# Fitting a minibinder to polyhydroxyalkanoic acid synthase

How do you grip a surface that mixes greasy side chains with exposed backbone? This site on polyhydroxyalkanoic acid synthase offers methionines, a proline and a phenylalanine to bury, but they lie among loops whose polar groups need new partners when water is pushed aside.

The target sequence is: MQVAIPHQLGREEVRRRLKSNSHSIADAVPGGMAEVTTDWPSEDRMVMNIKAMGQDLTGHVDIADSEVVFVVELPAALGFIKPMVEGAIRQQGERLVAPPREDKPADES

The starting binder, a helical protein of 89 residues, is: SIDEEVEETIRKLERSIRTLETLRERHGKRYTQEDLKIIKEAIKMQRILVKALRKEGLTDFEKQRRVNFARFVLAAVNKFIEKLEKKLQ

Every structure and outcome here is a model's prediction, and none comes from an experiment. Each design mutates the best one so far, the incumbent, and is compared with it.

## R65N

Binder R65, on helix 3, hydrogen-bonds to the backbone of target D27 and V29 and rests against P30. Is the predicted effect of R65N on affinity positive, negative or null?

Strongly negative. The model cannot place this binder with confidence. Asparagine can donate hydrogen bonds, but is probably too short to reach the same backbone.

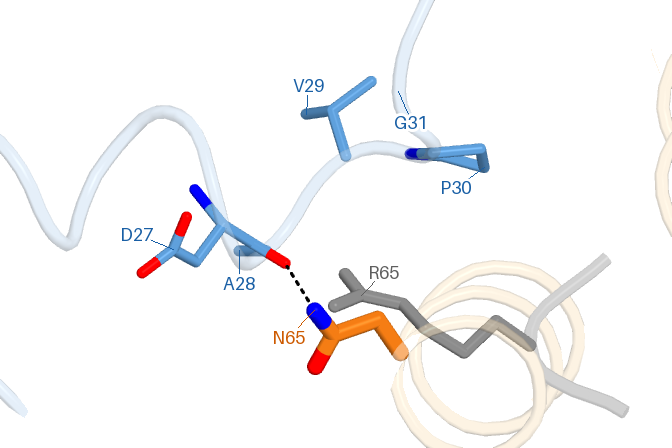
R65N beside target D27 to G31, with the old side chain gray, the new one orange and target residues blue. Each close-up shows one of several predicted models, with close polar atoms joined by dashes; the text goes by what most predictions agree on, which may be fewer bonds.

## K44E and R65E

Binder K44, on helix 2, hydrogen-bonds to the backbone of target G54, much as R65 does at target D27 and V29. Is glutamate at both positions favourable or unfavourable for binding?

Very unfavourable, the model predicts, and no reliable complex emerges. Glutamate cannot donate hydrogen bonds to backbone carbonyls, a plausible problem at either position.

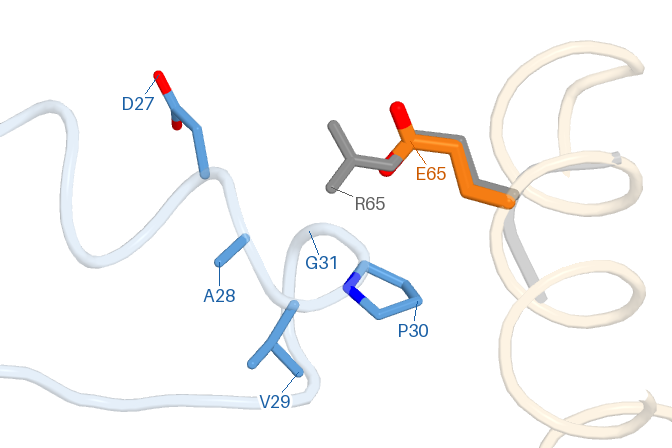
R65E near target D27 to G31, with the variant laid onto the earlier design's pose.

## I38S

Binder I38, on helix 2, lies against target A77 and F80. Were the binder to carry I38S, how would it fare?

Far better in the prediction, so this design becomes the incumbent. Serine keeps touching target A77 and hydrogen-bonds to its backbone. Binder E34 now reaches target A76, and binder M45 reaches target I81. A small polar side chain seems to let the helix settle against this loop.

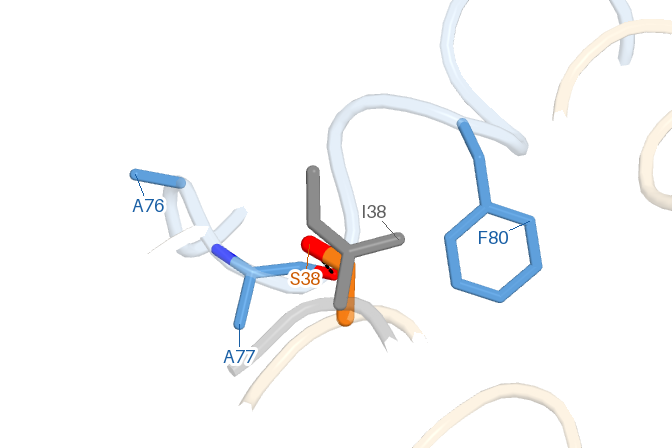
I38S with target A76, A77 and F80.

## M45L, L53A and R65P

On helix 2, binder M45 touches target M53 and I81, while binder L53 has no steady partner. Binder R65 holds target D27 and P30. If the incumbent acquires M45L, L53A and R65P, which way does predicted binding move?

Sharply downward. L45 keeps only target M53, A53 stays out of contact, and P65 keeps P30 without the hydrogen bond to D27. Proline lacks a donor and can distort a helix, making it the leading suspect.

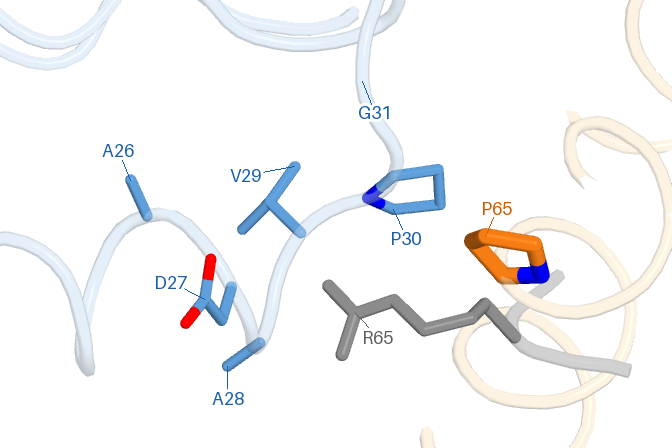
R65P beside target A26 to G31.

## L49W and F72K

Binder L49, on helix 2, touches target M53, and F72, on helix 3, touches target M84. What is the predicted effect of L49W with F72K on binding?

Positive, and both are carried forward. Tryptophan spreads across target V29, P30, M33 and M53, while lysine still meets M84, presumably through its hydrocarbon stem. The broader coverage is a tempting explanation, but either mutation could be responsible.

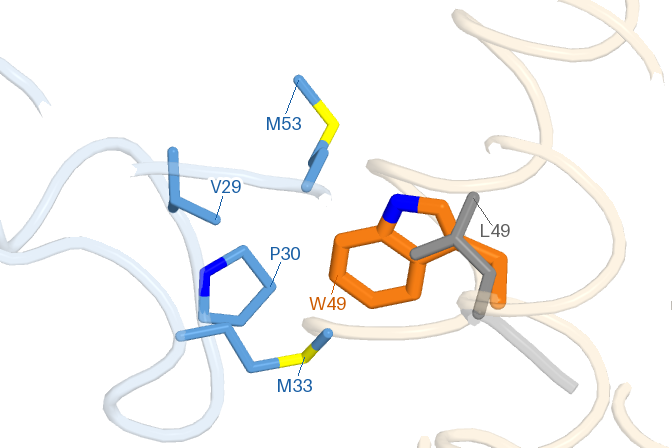
L49W among target V29, P30, M33 and M53.

## F69R

Binder F69, on helix 3, nestles among target V29, P30, M53 and M84. Is the effect of F69R on modelled affinity positive, negative or null?

Negative. Arginine finds no steady contact, and binder W49 loses target V29, P30 and M53. The ring probably fills a hydrophobic hollow and supports the packing around it, a job that suits a charged group poorly.

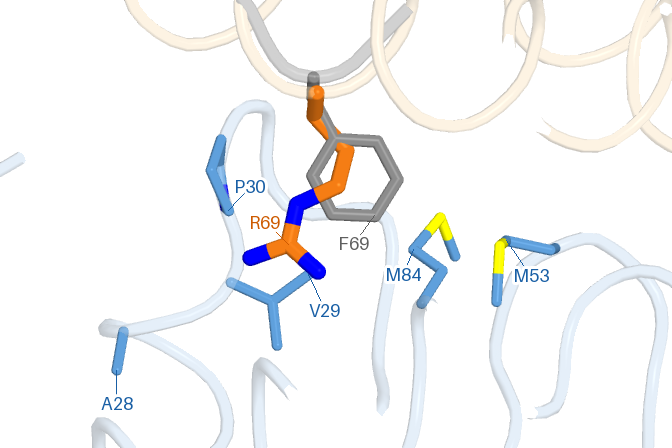
F69R with target V29, P30, M53 and M84.

## A42Q, K44V and W49V

Along binder helix 2, A42 touches target F80, K44 bonds to target G54, and W49 covers the patch around target M53. Are A42Q, K44V and W49V together favourable or unfavourable?

Very unfavourable for predicted binding. With no trustworthy placement, there are no new contacts to read. Crowding at 42, a missing donor at 44 and reduced coverage at 49 are all possible causes.

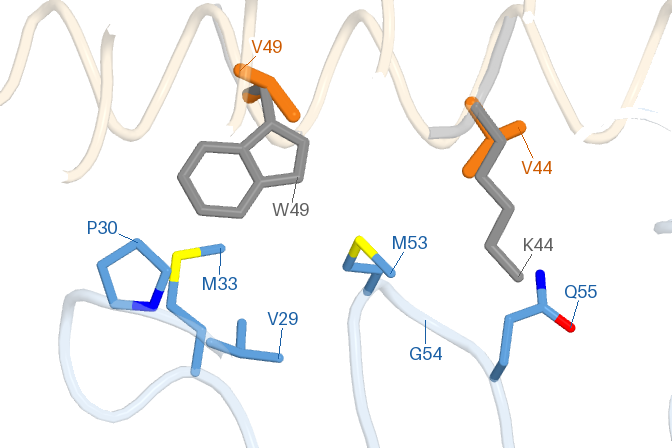
W49V and K44V near target V29, P30, M33, M53 and G54, with the variant laid onto the earlier design's pose.

## E41M, R66I and F69S

Binder E41, on helix 2, hydrogen-bonds to target Q55 and touches L78. On helix 3, R66 meets target P30 and F69 fills the adjoining hollow. How would a binder with E41M, R66I and F69S fare?

Likely worse than the incumbent. Methionine touches target Q55 and L78 without the hydrogen bond, I66 and S69 lose steady contact, and binder K44 lets go of target G54. Removing the ring may again matter, though the losses are entangled.

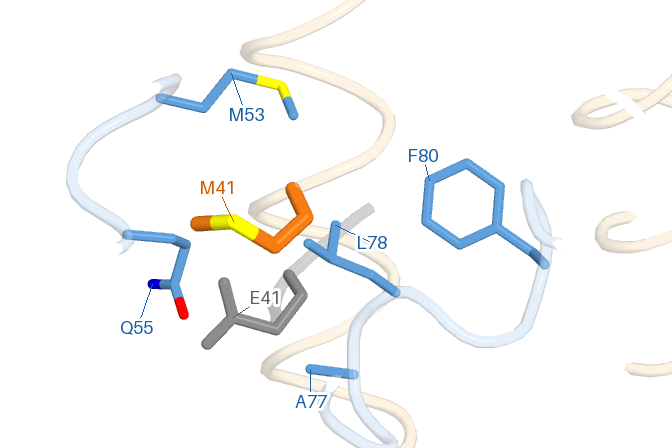
E41M with target Q55, A77, L78 and F80.

## W49L, A52E and V77A

Binder W49 spans target V29, P30, M33 and M53, and nearby A52 touches target M33. V77, on helix 3, meets target F80. With W49L, A52E and V77A, where does predicted binding go?

Probably nowhere, so the incumbent stays. Leucine keeps only target M53, glutamate keeps M33, and alanine just grazes F80. New contacts may compensate: binder R66 bonds to the backbone of target G31, and binder F69 and A76 reach target M33 and F80, respectively.

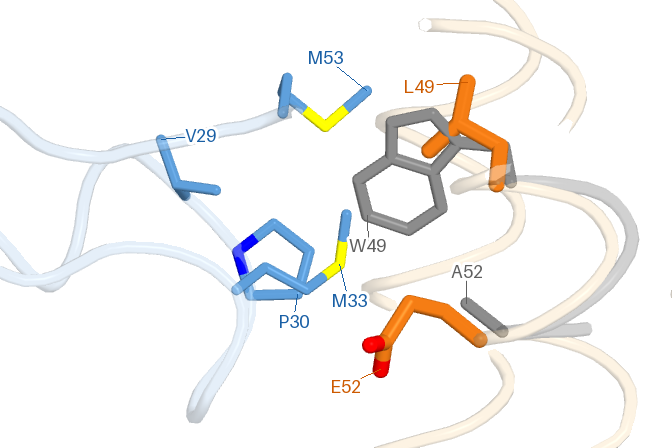
W49L and A52E with target V29, P30, M33 and M53.

## F80M

The binder's F80, on helix 3, happens to touch the target's F80. What is the expected effect of F80M on binding?

Neutral, and the mutation is not kept. Methionine preserves the contact, and binder A76 also meets the target ring. This position apparently does not require an aromatic side chain.

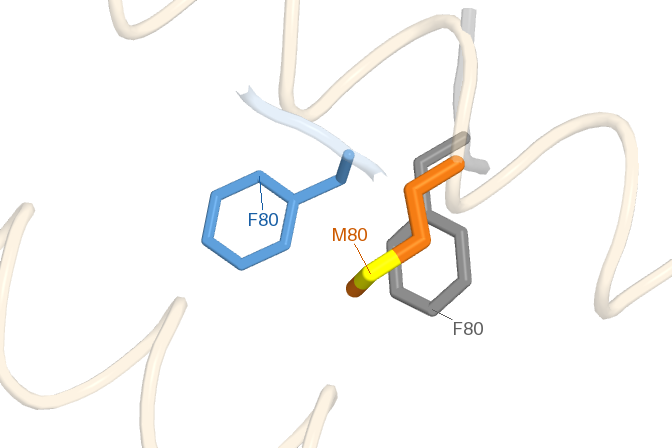
Binder mutation F80M beside target F80.

## S38V and F69I

Binder S38 bonds to the backbone of target A77, while binder F69 contacts target V29, P30, M53 and M84. Is the predicted effect of S38V with F69I on affinity positive, negative or null?

Negative. Valine touches target A77 and F80 but has no hydroxyl to bond with, and isoleucine retains only P30. Hydrophobic character alone seems a poor substitute for the original pair's shape and chemistry.

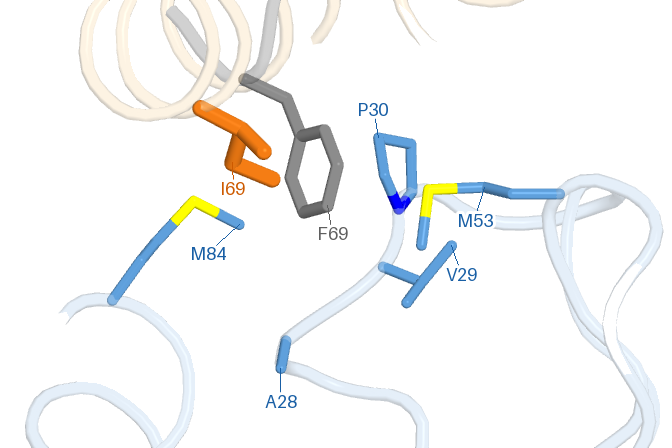
F69I with target V29, P30, M53 and M84.

## E41S, A52L and R65I

Binder E41 and R65 hydrogen-bond to target Q55 and D27, respectively, and binder A52 touches target M33. Is combining E41S, A52L and R65I favourable or unfavourable?

Highly unfavourable for computed binding. Serine only brushes target A77, L78 and F80, while leucine keeps M33 and isoleucine keeps P30. The hydrogen bonds are gone, a likely cost that fits the other designs lacking R65.

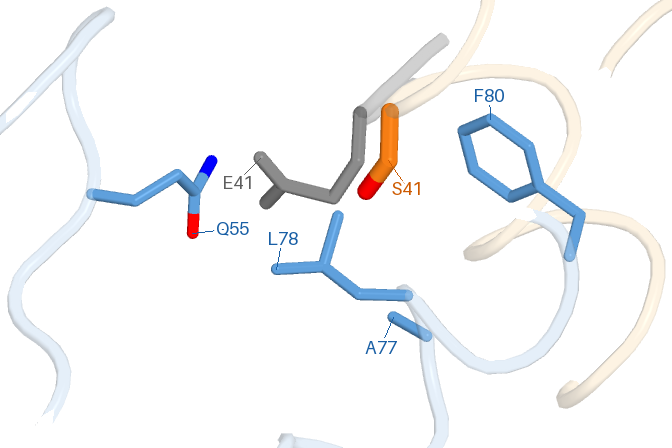
E41S with target Q55, A77, L78 and F80.

## A42V

Binder A42 sets its methyl group against target F80. Were the binder to carry A42V, how would it compare with the incumbent?

Likely far worse. Valine still touches the ring, but binder S38 loses its bond to target A77, E41 loses target L78, and W49 loses target V29. The extra bulk probably wedges helix 2 out of position, so a small change is felt well along the interface.

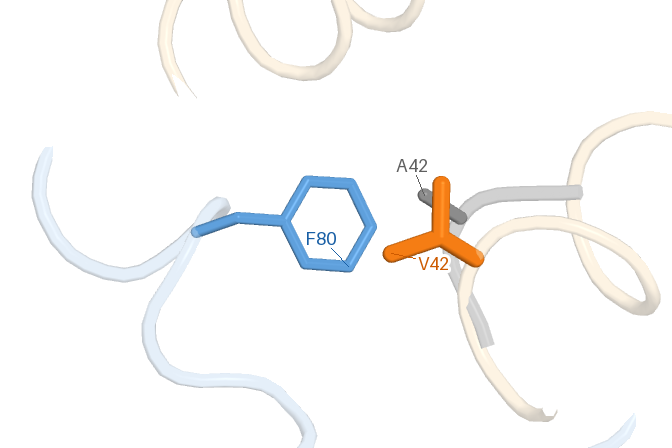
A42V against target F80.

## K37T, W49L and V73L

On binder helix 2, K37 only skims target A77, and W49 covers the patch around target M53. V73, on helix 3, touches target M84. If the incumbent acquires K37T, W49L and V73L, which way does modelled binding move?

Upward, and all three join the incumbent. T37 rests on target A77, L49 keeps only M53, and L73 keeps M84. Binder R65 regains its bond to target V29, M45 adds target Q55, and S38 shifts its packing to target F80. The helices may seat better overall, though no single mutation can claim the gain.

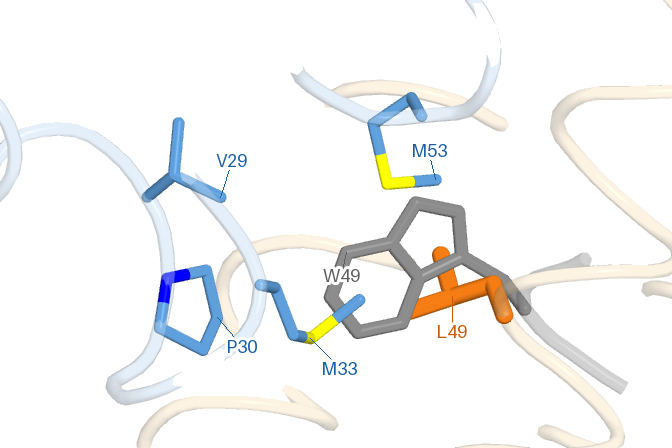
W49L with target V29, P30, M33 and M53.

## K44S and M45N

Binder K44 bonds to the backbone of target G54, and M45 lies across target M53, Q55 and I81. What is the predicted effect of K44S with M45N on binding?

Negative. Serine has no steady partner, and asparagine keeps only target M53. Both are probably too short, and asparagine also brings a polar amide into largely greasy surroundings.

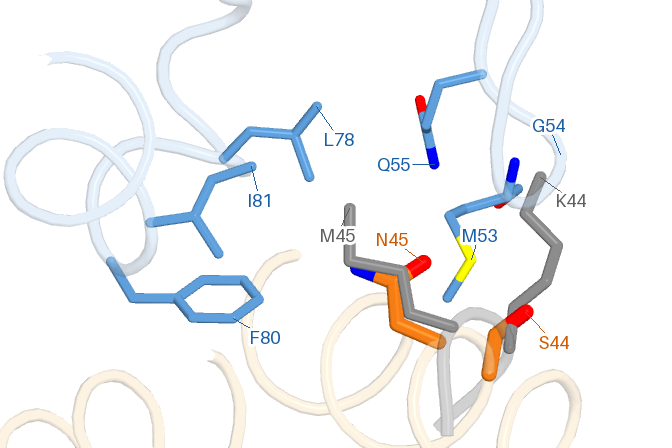
M45N and K44S with target M53, G54, Q55 and I81.

## A42F and V77A

Binder A42 and V77 meet target F80 from different helices. Is the effect of A42F with V77A on computed affinity positive, negative or null?

Strongly negative. F42 ends up against target P30, in another part of the site, and binder A77 has no steady contact. This suggests that the binder shifts to accommodate the ring, consistent with the crowding inferred for valine at 42.

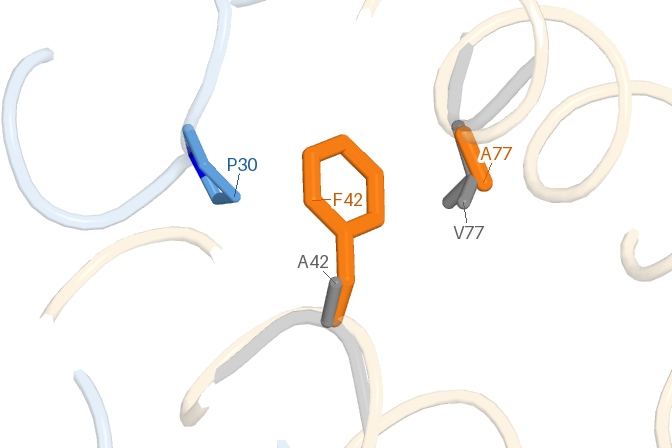
A42F and V77A with target P30, the old binder laid onto the new pose.

## S38F and A76Q

Binder S38 bonds to target A77 and touches target F80. The binder's A76, on helix 3, meets target I81. Are S38F and A76Q favourable or unfavourable?

Very unfavourable for predicted binding. Phenylalanine touches target A76, A77, G79 and F80 but forfeits the hydrogen bond, and glutamine meets target P83 instead of I81. Touching more residues need not help, since either larger side chain may prop the surfaces apart.

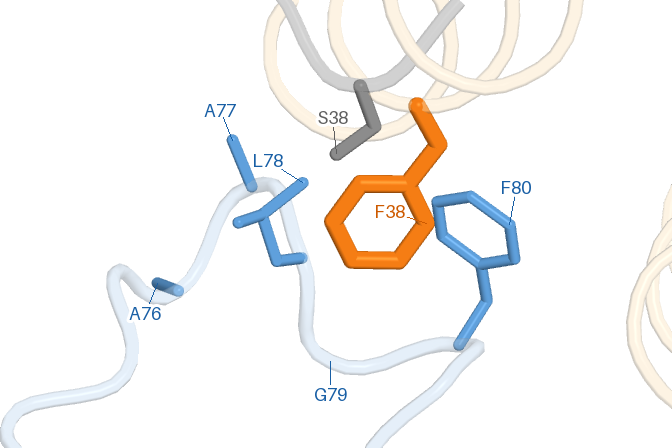
S38F beside target A76 to F80.

## E41Y, F61T and F80Y

Binder E41 engages target Q55 and L78. On helix 3, F61 has no steady target contact and binder F80 meets target F80. How would a design with E41Y, F61T and F80Y fare?

Likely on par with the incumbent, which stays. Y41 lies along target Q55, A77 and L78, perhaps making up in packing for its lost hydrogen bond. T61 remains off the interface, and Y80 keeps the target ring.

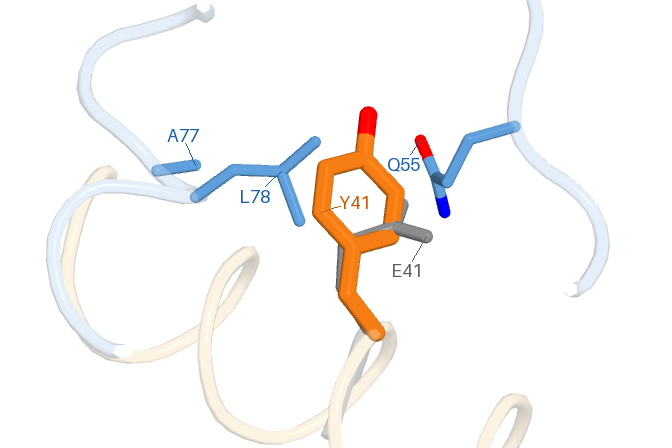
E41Y with target Q55, A77 and L78.

## I2V and F80L

Binder I2, on helix 1, makes no lasting contact with the target, while binder F80 touches target F80. With I2V and F80L, where does predicted binding move?

It stays about flat, and neither is kept. V2 remains out of contact and leucine still meets the ring, again suggesting a tolerant position.

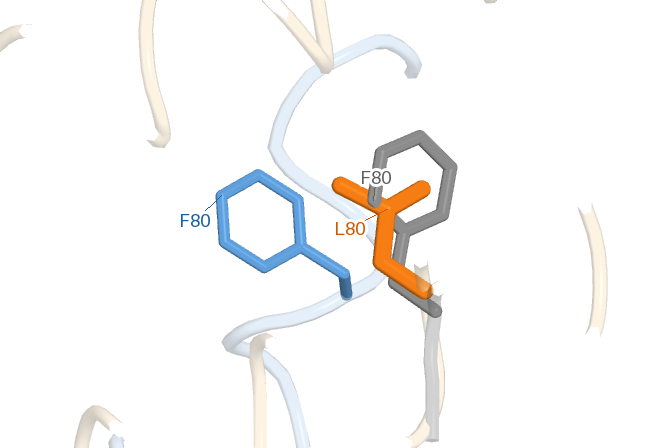
Binder mutation F80L beside target F80.

## I38S, F72K, K37T and V73L together

The best design overall carries these four mutations, with position 49 back at leucine. It ranks far above the start, and its interface is predicted with confidence.

Its sequence is: SIDEEVEETIRKLERSIRTLETLRERHGKRYTQEDLTSIKEAIKMQRILVKALRKEGLTDFEKQRRVNFARKLLAAVNKFIEKLEKKLQ

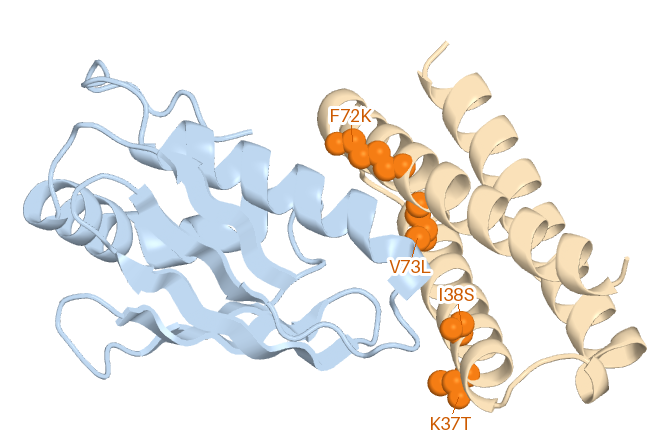
The whole final complex, with the target pale blue, the binder pale orange and side chains that differ from the start as orange spheres.

## What this target wants

The predictions favour a hydrophobic centre bordered by hydrogen bonds to the target's backbone. In the centre, binder F69 supplies a ring for target V29, P30, M53 and M84, while binder M45, I48 and L49 gather around target M53. At the borders, they favour a long donor, R65, for target D27 and V29, and a small hydroxyl, S38, for target A77. Binder K44 bonds to target G54, though it and M45 are only ever changed alongside other residues.

Binder position 42 does best as alanine, close against target F80. There is more freedom at binder position 80, where methionine, leucine and tyrosine all appear in designs that hold level, and position 49 does not need tryptophan.

The changes to avoid, on these predictions, are adding bulk at binder positions 38 or 42, removing the ring at 69, and replacing the arginine at 65.